The target is a DinB family protein from Bacillales.

Target sequence: MNELIFRLSQIIDALPPELEALSETALASRPSPNKWSSKEILGHLCDSAIHNLTRFIHAQMEEAPFSIQKYDQNQWVRLQHYQLAPITDIIPFWIYLNKSILRIISAIPQEKCTTVCILPNGDTVTLQWLVSDYLTQMEHHLQQMAENLKLGGKS

Starting binder sequence: SAFYDDMDEEERRERRAFDVFVEASGGLSPEERFRLRLEILRDAATGEPSPSSDRHLAAYRRAKALFQ

Predicted starting complex, target first:
């Protein structure tokens, strides 16, 4: 758990200044009509934080294995209207959601790290694995964002 | 290792490609990969390329090509 806490803390501190240095035009550019812009990717990371914050809490409250429900990521990004929102609204939202997650995961008792959760496909995992996968998903999406901004996003 | 079934098929494919990219990164830590992503973002903001961030991005795109 301590390595995951350190990694998340570093991302929270270091990512926002780099995003603030990018133009709204670059952040809003979609690589194709069917792909998210960097702004929409950051918005999805906010939605992912909302759902995973809830899961980390519920996993600690439940006496039986907590069953994780999937959500429609594309509809969430669309109905949040991230593509039209200014980046200056999305960055603080991402920061404070992840600061809340950081506080939650830092306080998970060691005996609860092995709490069993059930993925939508029926596989069983631990709460510690869910936290690890949350960061891996964030890393994956940050890599997509970096590709989008370097190869596209010029006006 | 598709964690959530809430991904569509294309997103699952890109996640698998990302996992392959991580394995192929020559033993880079997650911290080192994050620093390279920050360099890519800085390069995008300034328009100034860097060889290490360019190589990192190229490796990612090669991994994606395996799943296209």
């Amino acid at each position: 758990m301590n390595e995951l806490i350190f990694r998340l803390s570093q991302i929270i501190d270091a990512l926002p200044p780099e995003l603030e240095a990018l133009s709204e035009t670059a952040l809003a550019s979609r690589p194709s009509p069917n792909k998210w812009s960097s702004k929409e990717i950051l918005g999805h990371l906010c939605d992912s934080a909302i759902h995973n914050l809830t899961r980390f809490i519920h996993a600690q409250m439940e006496e039986a294995p907590f069953s994780i429900q999937k959500y429609d990521q594309n509809q969430w990004v669309r109905l949040q209207h991230y593509q039209l929102a200014p980046i200056t609204d999305i960055i603080p939202f991402w920061i404070y959601l992840n600061k809340s997650i950081l506080r939650i995961i830092s306080a998970i008792p060691q005996e609860k790290c092995t709490t069993v959760c059930i993925l939508p496909n029926g596989d069983t995992v631990t709460l510690q694995w869910l936290v690890s996968d949350y960061l891996t998903q964030m890393e994956h999406h940050l890599q997509q964002m970096a590709e989008n901004l370097k190869l596209g996003g010029k006006s | 290792s598709a964690f959530y079934d809430d991904m569509d098929e294309e997103e699952r494919r890109e996640r698998r490609a990302f996992d392959v990219f991580v394995e192929a990164s020559g033993g880079l830590s997650p911290e080192e990969r994050f620093r390279l992503r920050l360099e890519i973002l800085r390069d995008a903001a300034t328009g100034e390329p860097s060889p290490s961030s360019d190589r990192h991005l190229a490796a990612y795109r090669r991994a994606k090509a395996l799943f296209q």

All structures and binding effects described here are computed predictions, not measurements.

Step 1. What happens on changing the binder's aspartate 6 to asparagine and methionine 7 to histidine? Asp6, in helix 1, lies against target Lys70 and hydrogen-bonds to Gln73, while loop residue Met7 grazes target Gln73 and Gln137.

Result: Predicted binding is greatly reduced, and no reliable complex emerges. Losing the negative charge near target Lys70 may contribute. The starting design remains the template, the best design so far, on which each step builds.

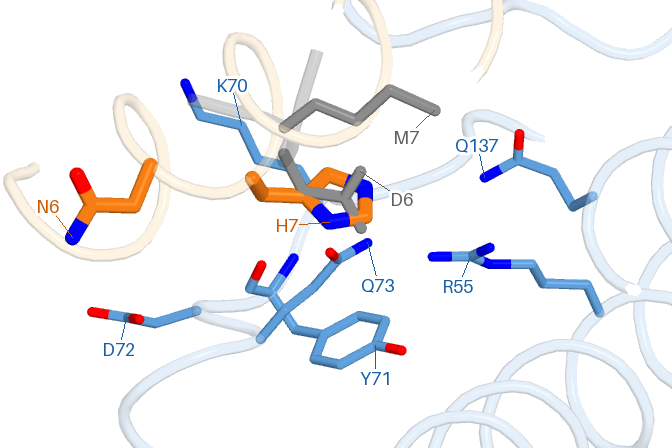
Aspartate 6 to asparagine and methionine 7 to histidine, overlaid on the earlier pose near target Lys70, Gln73 and Gln137, with old side chains gray, new ones orange and target residues blue. These views use one predicted model apiece and draw its polar contacts as dashes; some don't hold up in repeat predictions, and the text doesn't count them.

Step 2. How does the binder take aspartate 8 to glutamate and aspartate 19 to histidine? Loop residue Asp8 brushes target Asn74, and Asp19, in helix 2, brushes target Thr136.

Result: The variant is a far poorer predicted binder, with no dependable placement, and is dropped. Such faint contacts do not explain the loss.

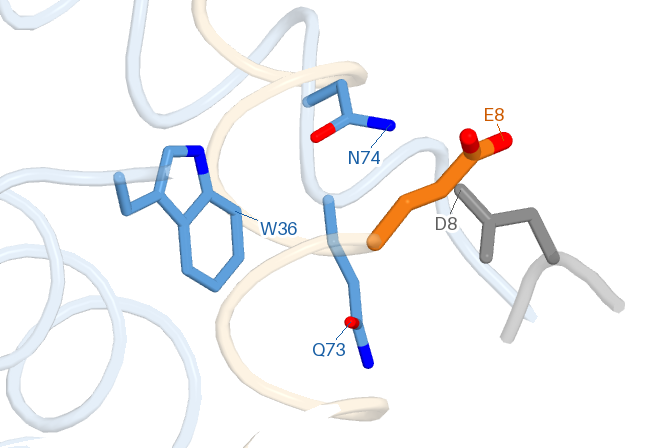
Aspartate 8 to glutamate, overlaid on the earlier pose near target Trp36, Gln73 and Asn74.

Step 3. What about tyrosine 4 to leucine, aspartate 5 to phenylalanine and glutamate 31 to glutamine? In helix 1, Tyr4 hydrogen-bonds to target Arg55, and Asp5 skims target Lys70 and Asn121. Glu31, in helix 3, skims target Phe6.

Result: This design underperforms badly in silico and cannot be positioned with confidence, so the template stands. Leucine lacks tyrosine's hydrogen-bonding hydroxyl, one possible cause.

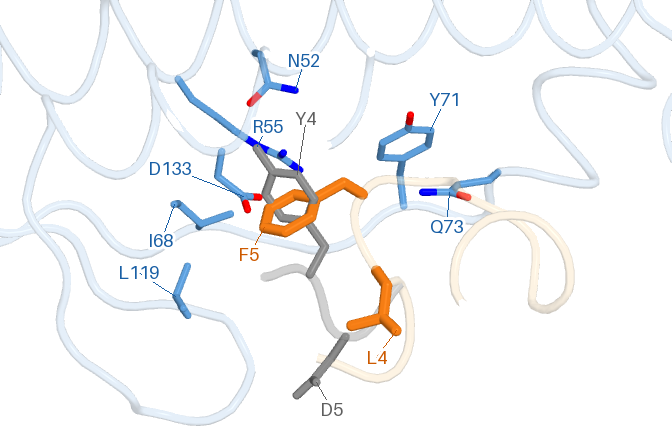
Tyrosine 4 to leucine and aspartate 5 to phenylalanine, overlaid on the earlier pose near target Arg55, Tyr71 and Leu119.

Step 4. What follows from tyrosine 4 to glycine with arginine 37 to glutamate? Tyr4 bonds to target Arg55. Arg37, in helix 3, packs against target Glu139, Leu142 and Gln143, forming a salt bridge to Glu139 and a hydrogen bond to Gln143.

Result: The variant is expected to be a weaker binder and is set aside. Gly4 only grazes target Lys70 and Tyr71, and binder Asp6 leaves Lys70. Glu37 still meets target Leu142 and Gln143 but loses both polar links. An acid near Glu139 may be repelled, and glycine may loosen helix 1.

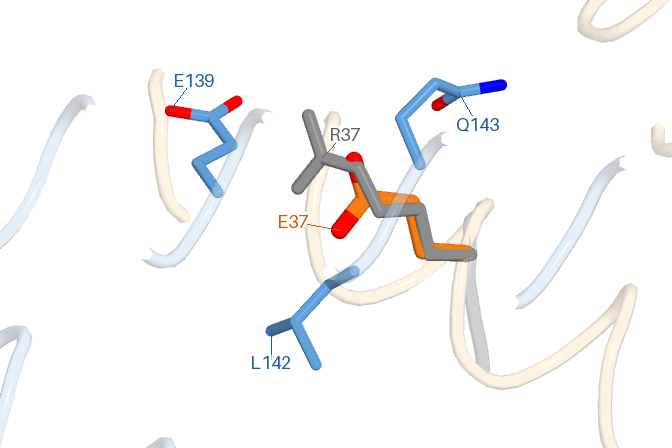
Arginine 37 to glutamate, beside target Glu139, Leu142 and Gln143.

Step 5. What is the effect of aspartate 6 to serine, proline 30 to tyrosine and proline 49 to tyrosine? Asp6 contacts target Lys70 and Gln73, Pro30 in helix 3 rests on target Arg7, and loop residue Pro49 just reaches target Lys150.

Result: Predicted binding is sharply reduced, and the template is unchanged. No trustworthy complex forms, so the cause is unclear, though position 6 again loses its charge.

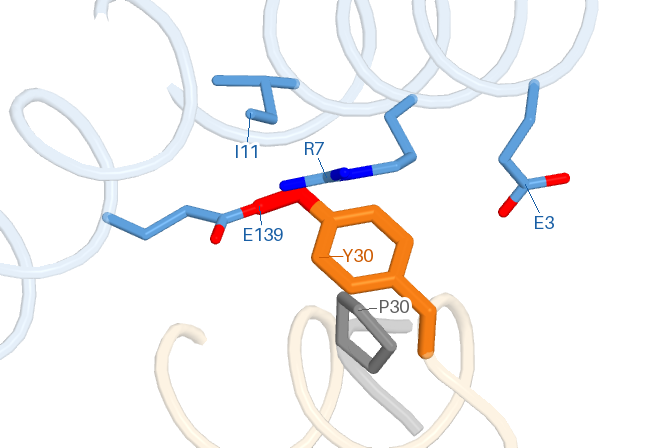
Proline 30 to tyrosine, near target Glu3, Arg7 and Ile11.

Step 6. How do arginine 33 to leucine and leucine 41 to isoleucine fare? Both are in helix 3, where Arg33 forms a salt bridge with target Glu139, and Leu41 sits against target Glu18, Ala146 and Leu149.

Result: The design outperforms the template in silico and replaces it. Ile41 keeps the same partners, while Leu33 makes no lasting target contact. Binder His56 gains packing on target Gln143, but Arg37 also loses its bridge to target Glu139. Those bridges appear dispensable, and the contacts do not clearly explain the gain.

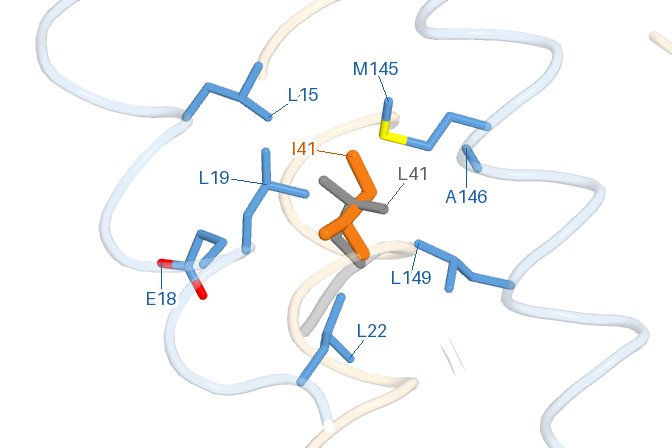
Leucine 41 to isoleucine, among target Glu18, Ala146 and Leu149.

Step 7. What comes of aspartate 6 to proline, isoleucine 41 to arginine and tyrosine 60 to methionine? Asp6 now makes a backbone hydrogen bond with target Tyr71 and lies near the like-charged Asp72. Ile41 meets target Glu18, Ala146 and Leu149, and Tyr60, in helix 4, covers target Gln143 and Glu147.

Result: A much weaker binder is expected, with no credible pose, and the mutations are discarded. Proline cannot donate a backbone hydrogen bond, and arginine may suit the largely nonpolar patch at position 41 poorly.

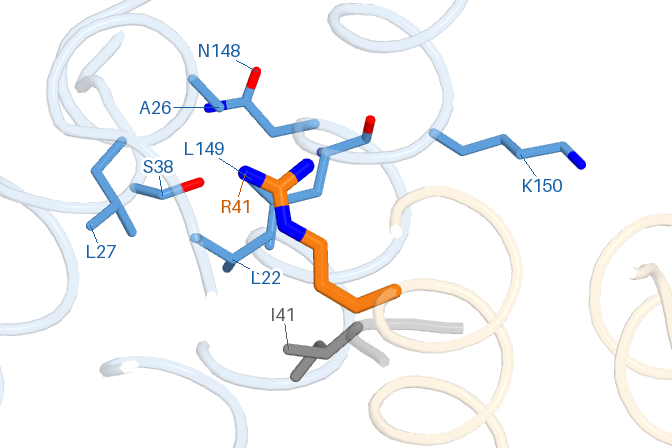
Isoleucine 41 to arginine, overlaid on the earlier pose near target Leu22, Leu149 and Lys150.

Step 8. What if the mutations are aspartate 5 to glutamate, proline 30 to glutamate and tyrosine 60 to asparagine? In this template, Asp5 pairs with target Arg55 and leans on Gln73. Pro30 rests on target Arg7, and Tyr60 on target Gln143 and Glu147.

Result: Predicted binding is heavily reduced, the placement is uncertain, and the template stays. Positions 30 and 60 may need their rings for packing, but neither is tested alone.

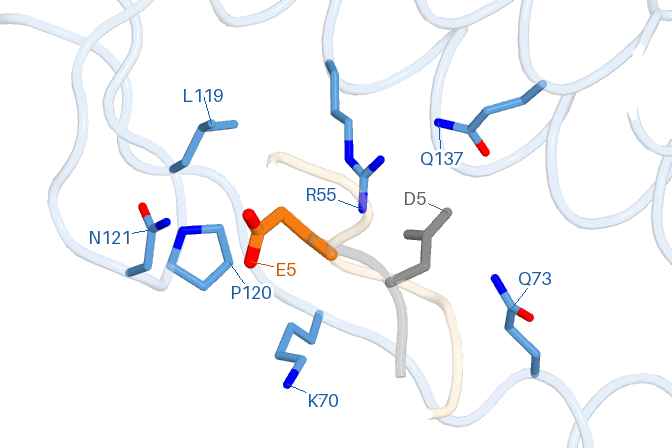
Aspartate 5 to glutamate, near target Arg55, Lys70 and Gln73.

Step 9. How does the design respond to methionine 7 to serine, glutamate 14 to lysine and glutamate 31 to tryptophan? Glu14, in helix 2, forms a salt bridge with target Lys35 and a hydrogen bond with Gln144. Met7 lightly touches target Gln73 and Gln137, as Glu31 does target Phe6 and Gln10.

Result: It is a much poorer predicted binder, lacks a convincing pose and is not kept. Repulsion between the new lysine and target Lys35 is a plausible contributor.

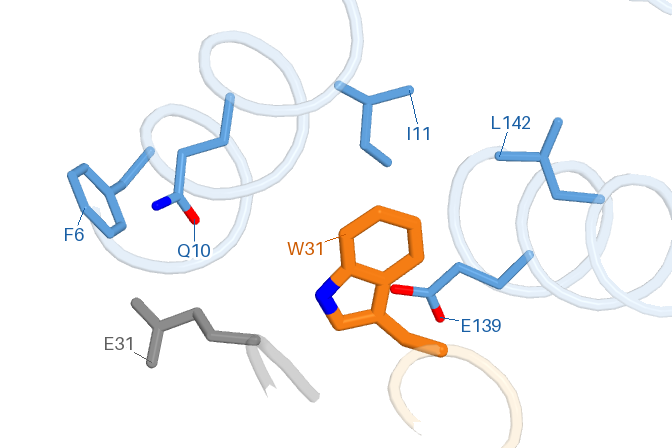
Glutamate 31 to tryptophan, overlaid on the earlier pose near target Phe6, Gln10 and Ile11.

Step 10. What do phenylalanine 3 to asparagine, aspartate 5 to phenylalanine and glutamate 11 to glutamine do together? Phe3, in helix 1, has no stable target contact in this template. Asp5 engages target Arg55 and Gln73, and Glu11, in helix 2, hydrogen-bonds to target Gln144.

Result: Predicted binding is improved, and this becomes the template. Asn3 hydrogen-bonds to target Asn52 and Asp133 and packs on Gln137. Phe5 settles on target Leu119, Pro120 and Asn121, and Gln11 bonds to target Gln73 and Asn74. Binder Ser1 and the Ala2 backbone also bond to target Asp133, with Ala2 against Trp129. The N-terminus seems better anchored, with amides facing polar groups and a ring facing a nonpolar loop. Phe5 also appeared in step 3, so its value may depend on the accompanying mutations.

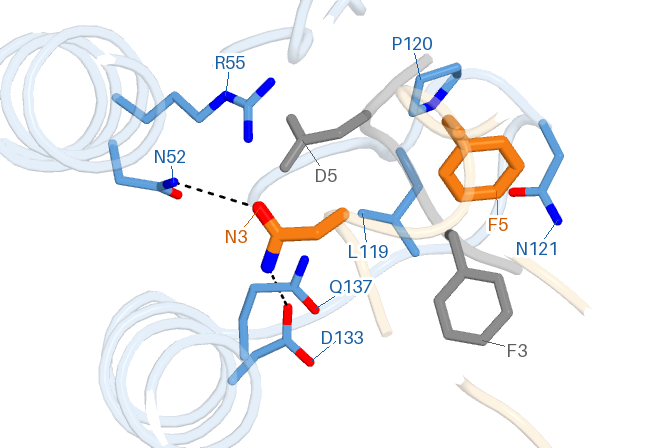
Phenylalanine 3 to asparagine and aspartate 5 to phenylalanine, with the old binder overlaid on the new pose near target Asn52, Leu119, Pro120 and Asp133.

Step 11. What happens with isoleucine 41 to glutamine and arginine 42 to glutamine? Ile41 packs on target Ala146 and Leu149, and its helix 3 neighbor Arg42 lies against target Glu18 in a salt bridge.

Result: The variant underperforms by a wide margin in silico and is dropped. Gln41 retains only target Ala146, Gln42 hardly reaches target Glu18, and binder Leu38 loses target Leu15. Giving up both nonpolar packing and a charge pair probably loosens helix 3.

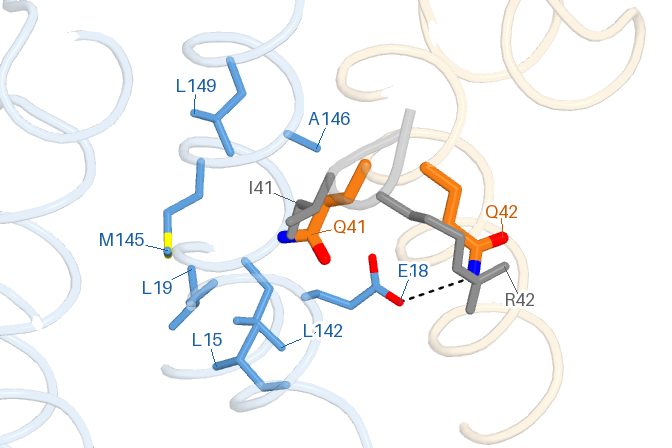
Isoleucine 41 to glutamine and arginine 42 to glutamine, near target Glu18, Ala146 and Leu149.

Step 12. What about asparagine 3 to histidine, phenylalanine 5 to tyrosine and leucine 38 to glutamine? Asn3 bonds to target Asn52 and Asp133, and Phe5 covers target Leu119, Pro120 and Asn121. Leu38, in helix 3, packs on target Ala14, Leu15 and Glu18.

Result: This is expected to be a far weaker binder, so the template holds. Tyr5 adds contact with target Lys70 and a hydrogen bond to Asn121, but His3 loses Asn3's hydrogen bonds and Gln38 keeps only target Glu18. These losses may outweigh the additions.

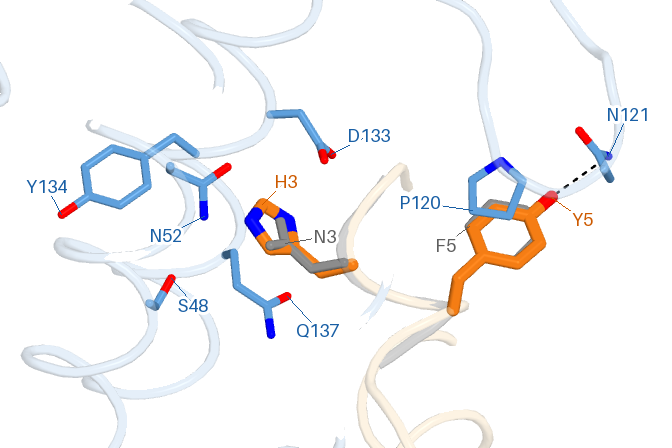
Asparagine 3 to histidine and phenylalanine 5 to tyrosine, near target Asn52, Asn121 and Asp133.

Step 13. How do serine 1 to histidine and arginine 61 to proline turn out? Ser1, at the N-terminus, hydrogen-bonds to target Asp133, and Arg61, in helix 4, forms a salt bridge with target Glu147.

Result: Predicted binding is greatly reduced, no pose is reliable, and neither mutation is kept. Proline removes the positive charge and may distort helix 4.

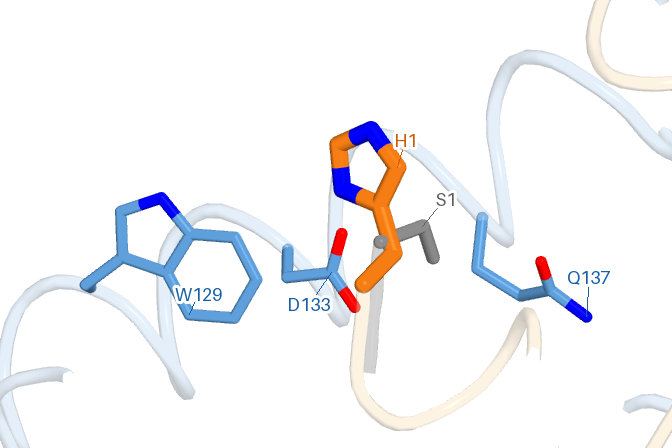
Serine 1 to histidine, near target Trp129, Asp133 and Gln137.

Step 14. What follows from phenylalanine 5 to methionine and arginine 37 to tryptophan? Phe5 lies on target Leu119, Pro120 and Asn121. Arg37 packs on target Leu142 and Gln143, hydrogen-bonding to the latter.

Result: The design is a far poorer predicted binder and is set aside. Met5 loses target Leu119. Trp37 preserves arginine's contacts and adds target Glu139, but binder Ala2, Phe21 and Leu38 lose target Trp129, Gln143 and Glu18, respectively. The bulky ring may disturb nearby packing, while methionine may cover the loop less well.

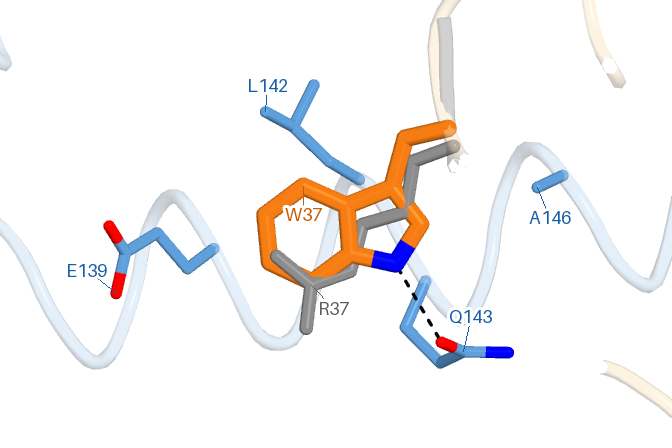
Arginine 37 to tryptophan, beside target Glu139, Leu142 and Gln143.

Step 15. What is the effect of aspartate 43 to glutamate and proline 49 to serine? Asp43, in helix 3, holds no consistent target contact in this template, and Pro49 skims target Lys150.

Result: The variant is expected to be a stronger binder and becomes the template. Glu43 forms a salt bridge with target Lys150, which Ser49 still only skims. Glutamate's longer reach is a likely reason, though serine may contribute.

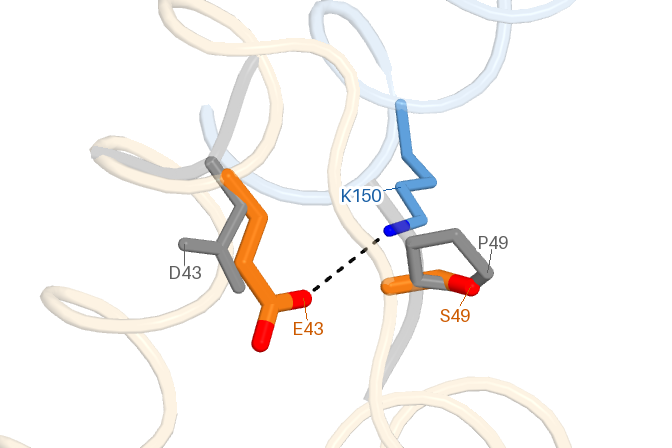
Aspartate 43 to glutamate and proline 49 to serine, near target Lys150.

Step 16. What comes of phenylalanine 5 to tyrosine with glutamate 10 to phenylalanine? Phe5 rests on target Leu119, Pro120 and Asn121, and Glu10, in helix 2, pairs with target Lys35.

Result: It underperforms severely in silico, has no dependable pose and is discarded. Removing the partner of target Lys35 may be costly, although Tyr5 cannot be ruled out.

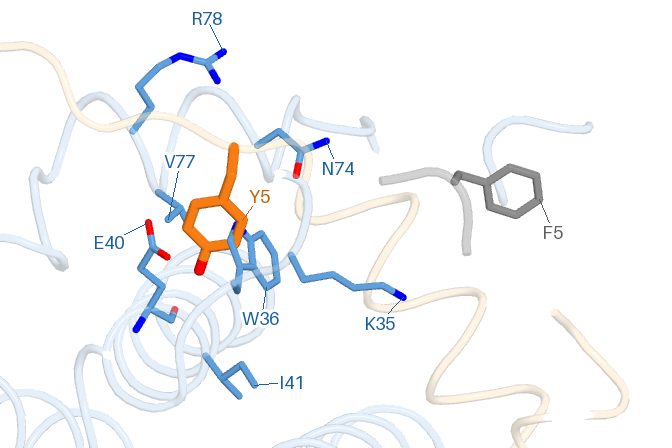
Phenylalanine 5 to tyrosine, overlaid on the earlier pose, with target Lys35, Trp36 and Asn74 among the residues drawn.

The best design comes from step 15 and is a far better predicted binder than the start. It carries Asn3, Phe5, Gln11, Leu33, Ile41, Glu43 and Ser49.

Final binder sequence: SANYFDMDEEQRRERRAFDVFVEASGGLSPEELFRLRLEIIREAATGESSPSSDRHLAAYRRAKALFQ

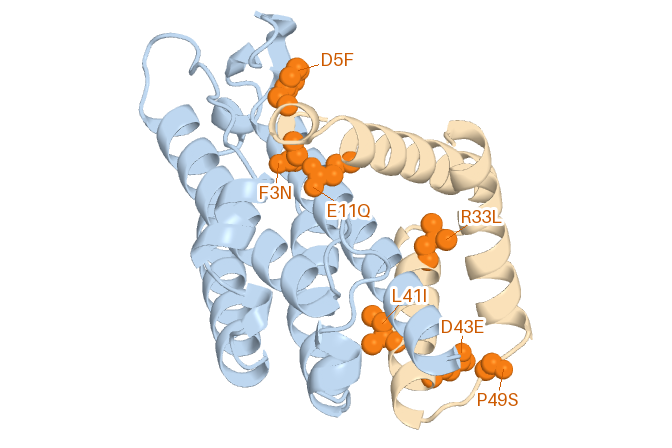
The whole final complex, with the target pale blue, the binder pale orange and side chains that differ from the start as orange spheres.

The predictions favor nonpolar binder residues along helix 3: Phe34 on target Ile11, Ala14 and Leu142, Leu38 on target Ala14 and Leu15, and Ile41 on target Ala146 and Leu149. Binder Phe18, Phe21, Arg37 and Tyr60 surround target Gln143. At the N-terminus, they favor small polar groups at positions 1 and 3 for target Asp133, phenylalanine at 5 for the target's Leu119 loop, and an amide at 11 for target Gln73 and Asn74.

The favored charges complement the target: acids at binder position 6 for Arg55, at 10 and 14 for Lys35 and at 43 for Lys150, and bases at 61 and 64 for Glu147. Since every step combines mutations, individual preferences remain inferences. With that caution, the predictions argue against polar residues at 38 and 41, glutamate or tryptophan at 37, removing the acids at 6, 10 and 14, and introducing proline within a helix.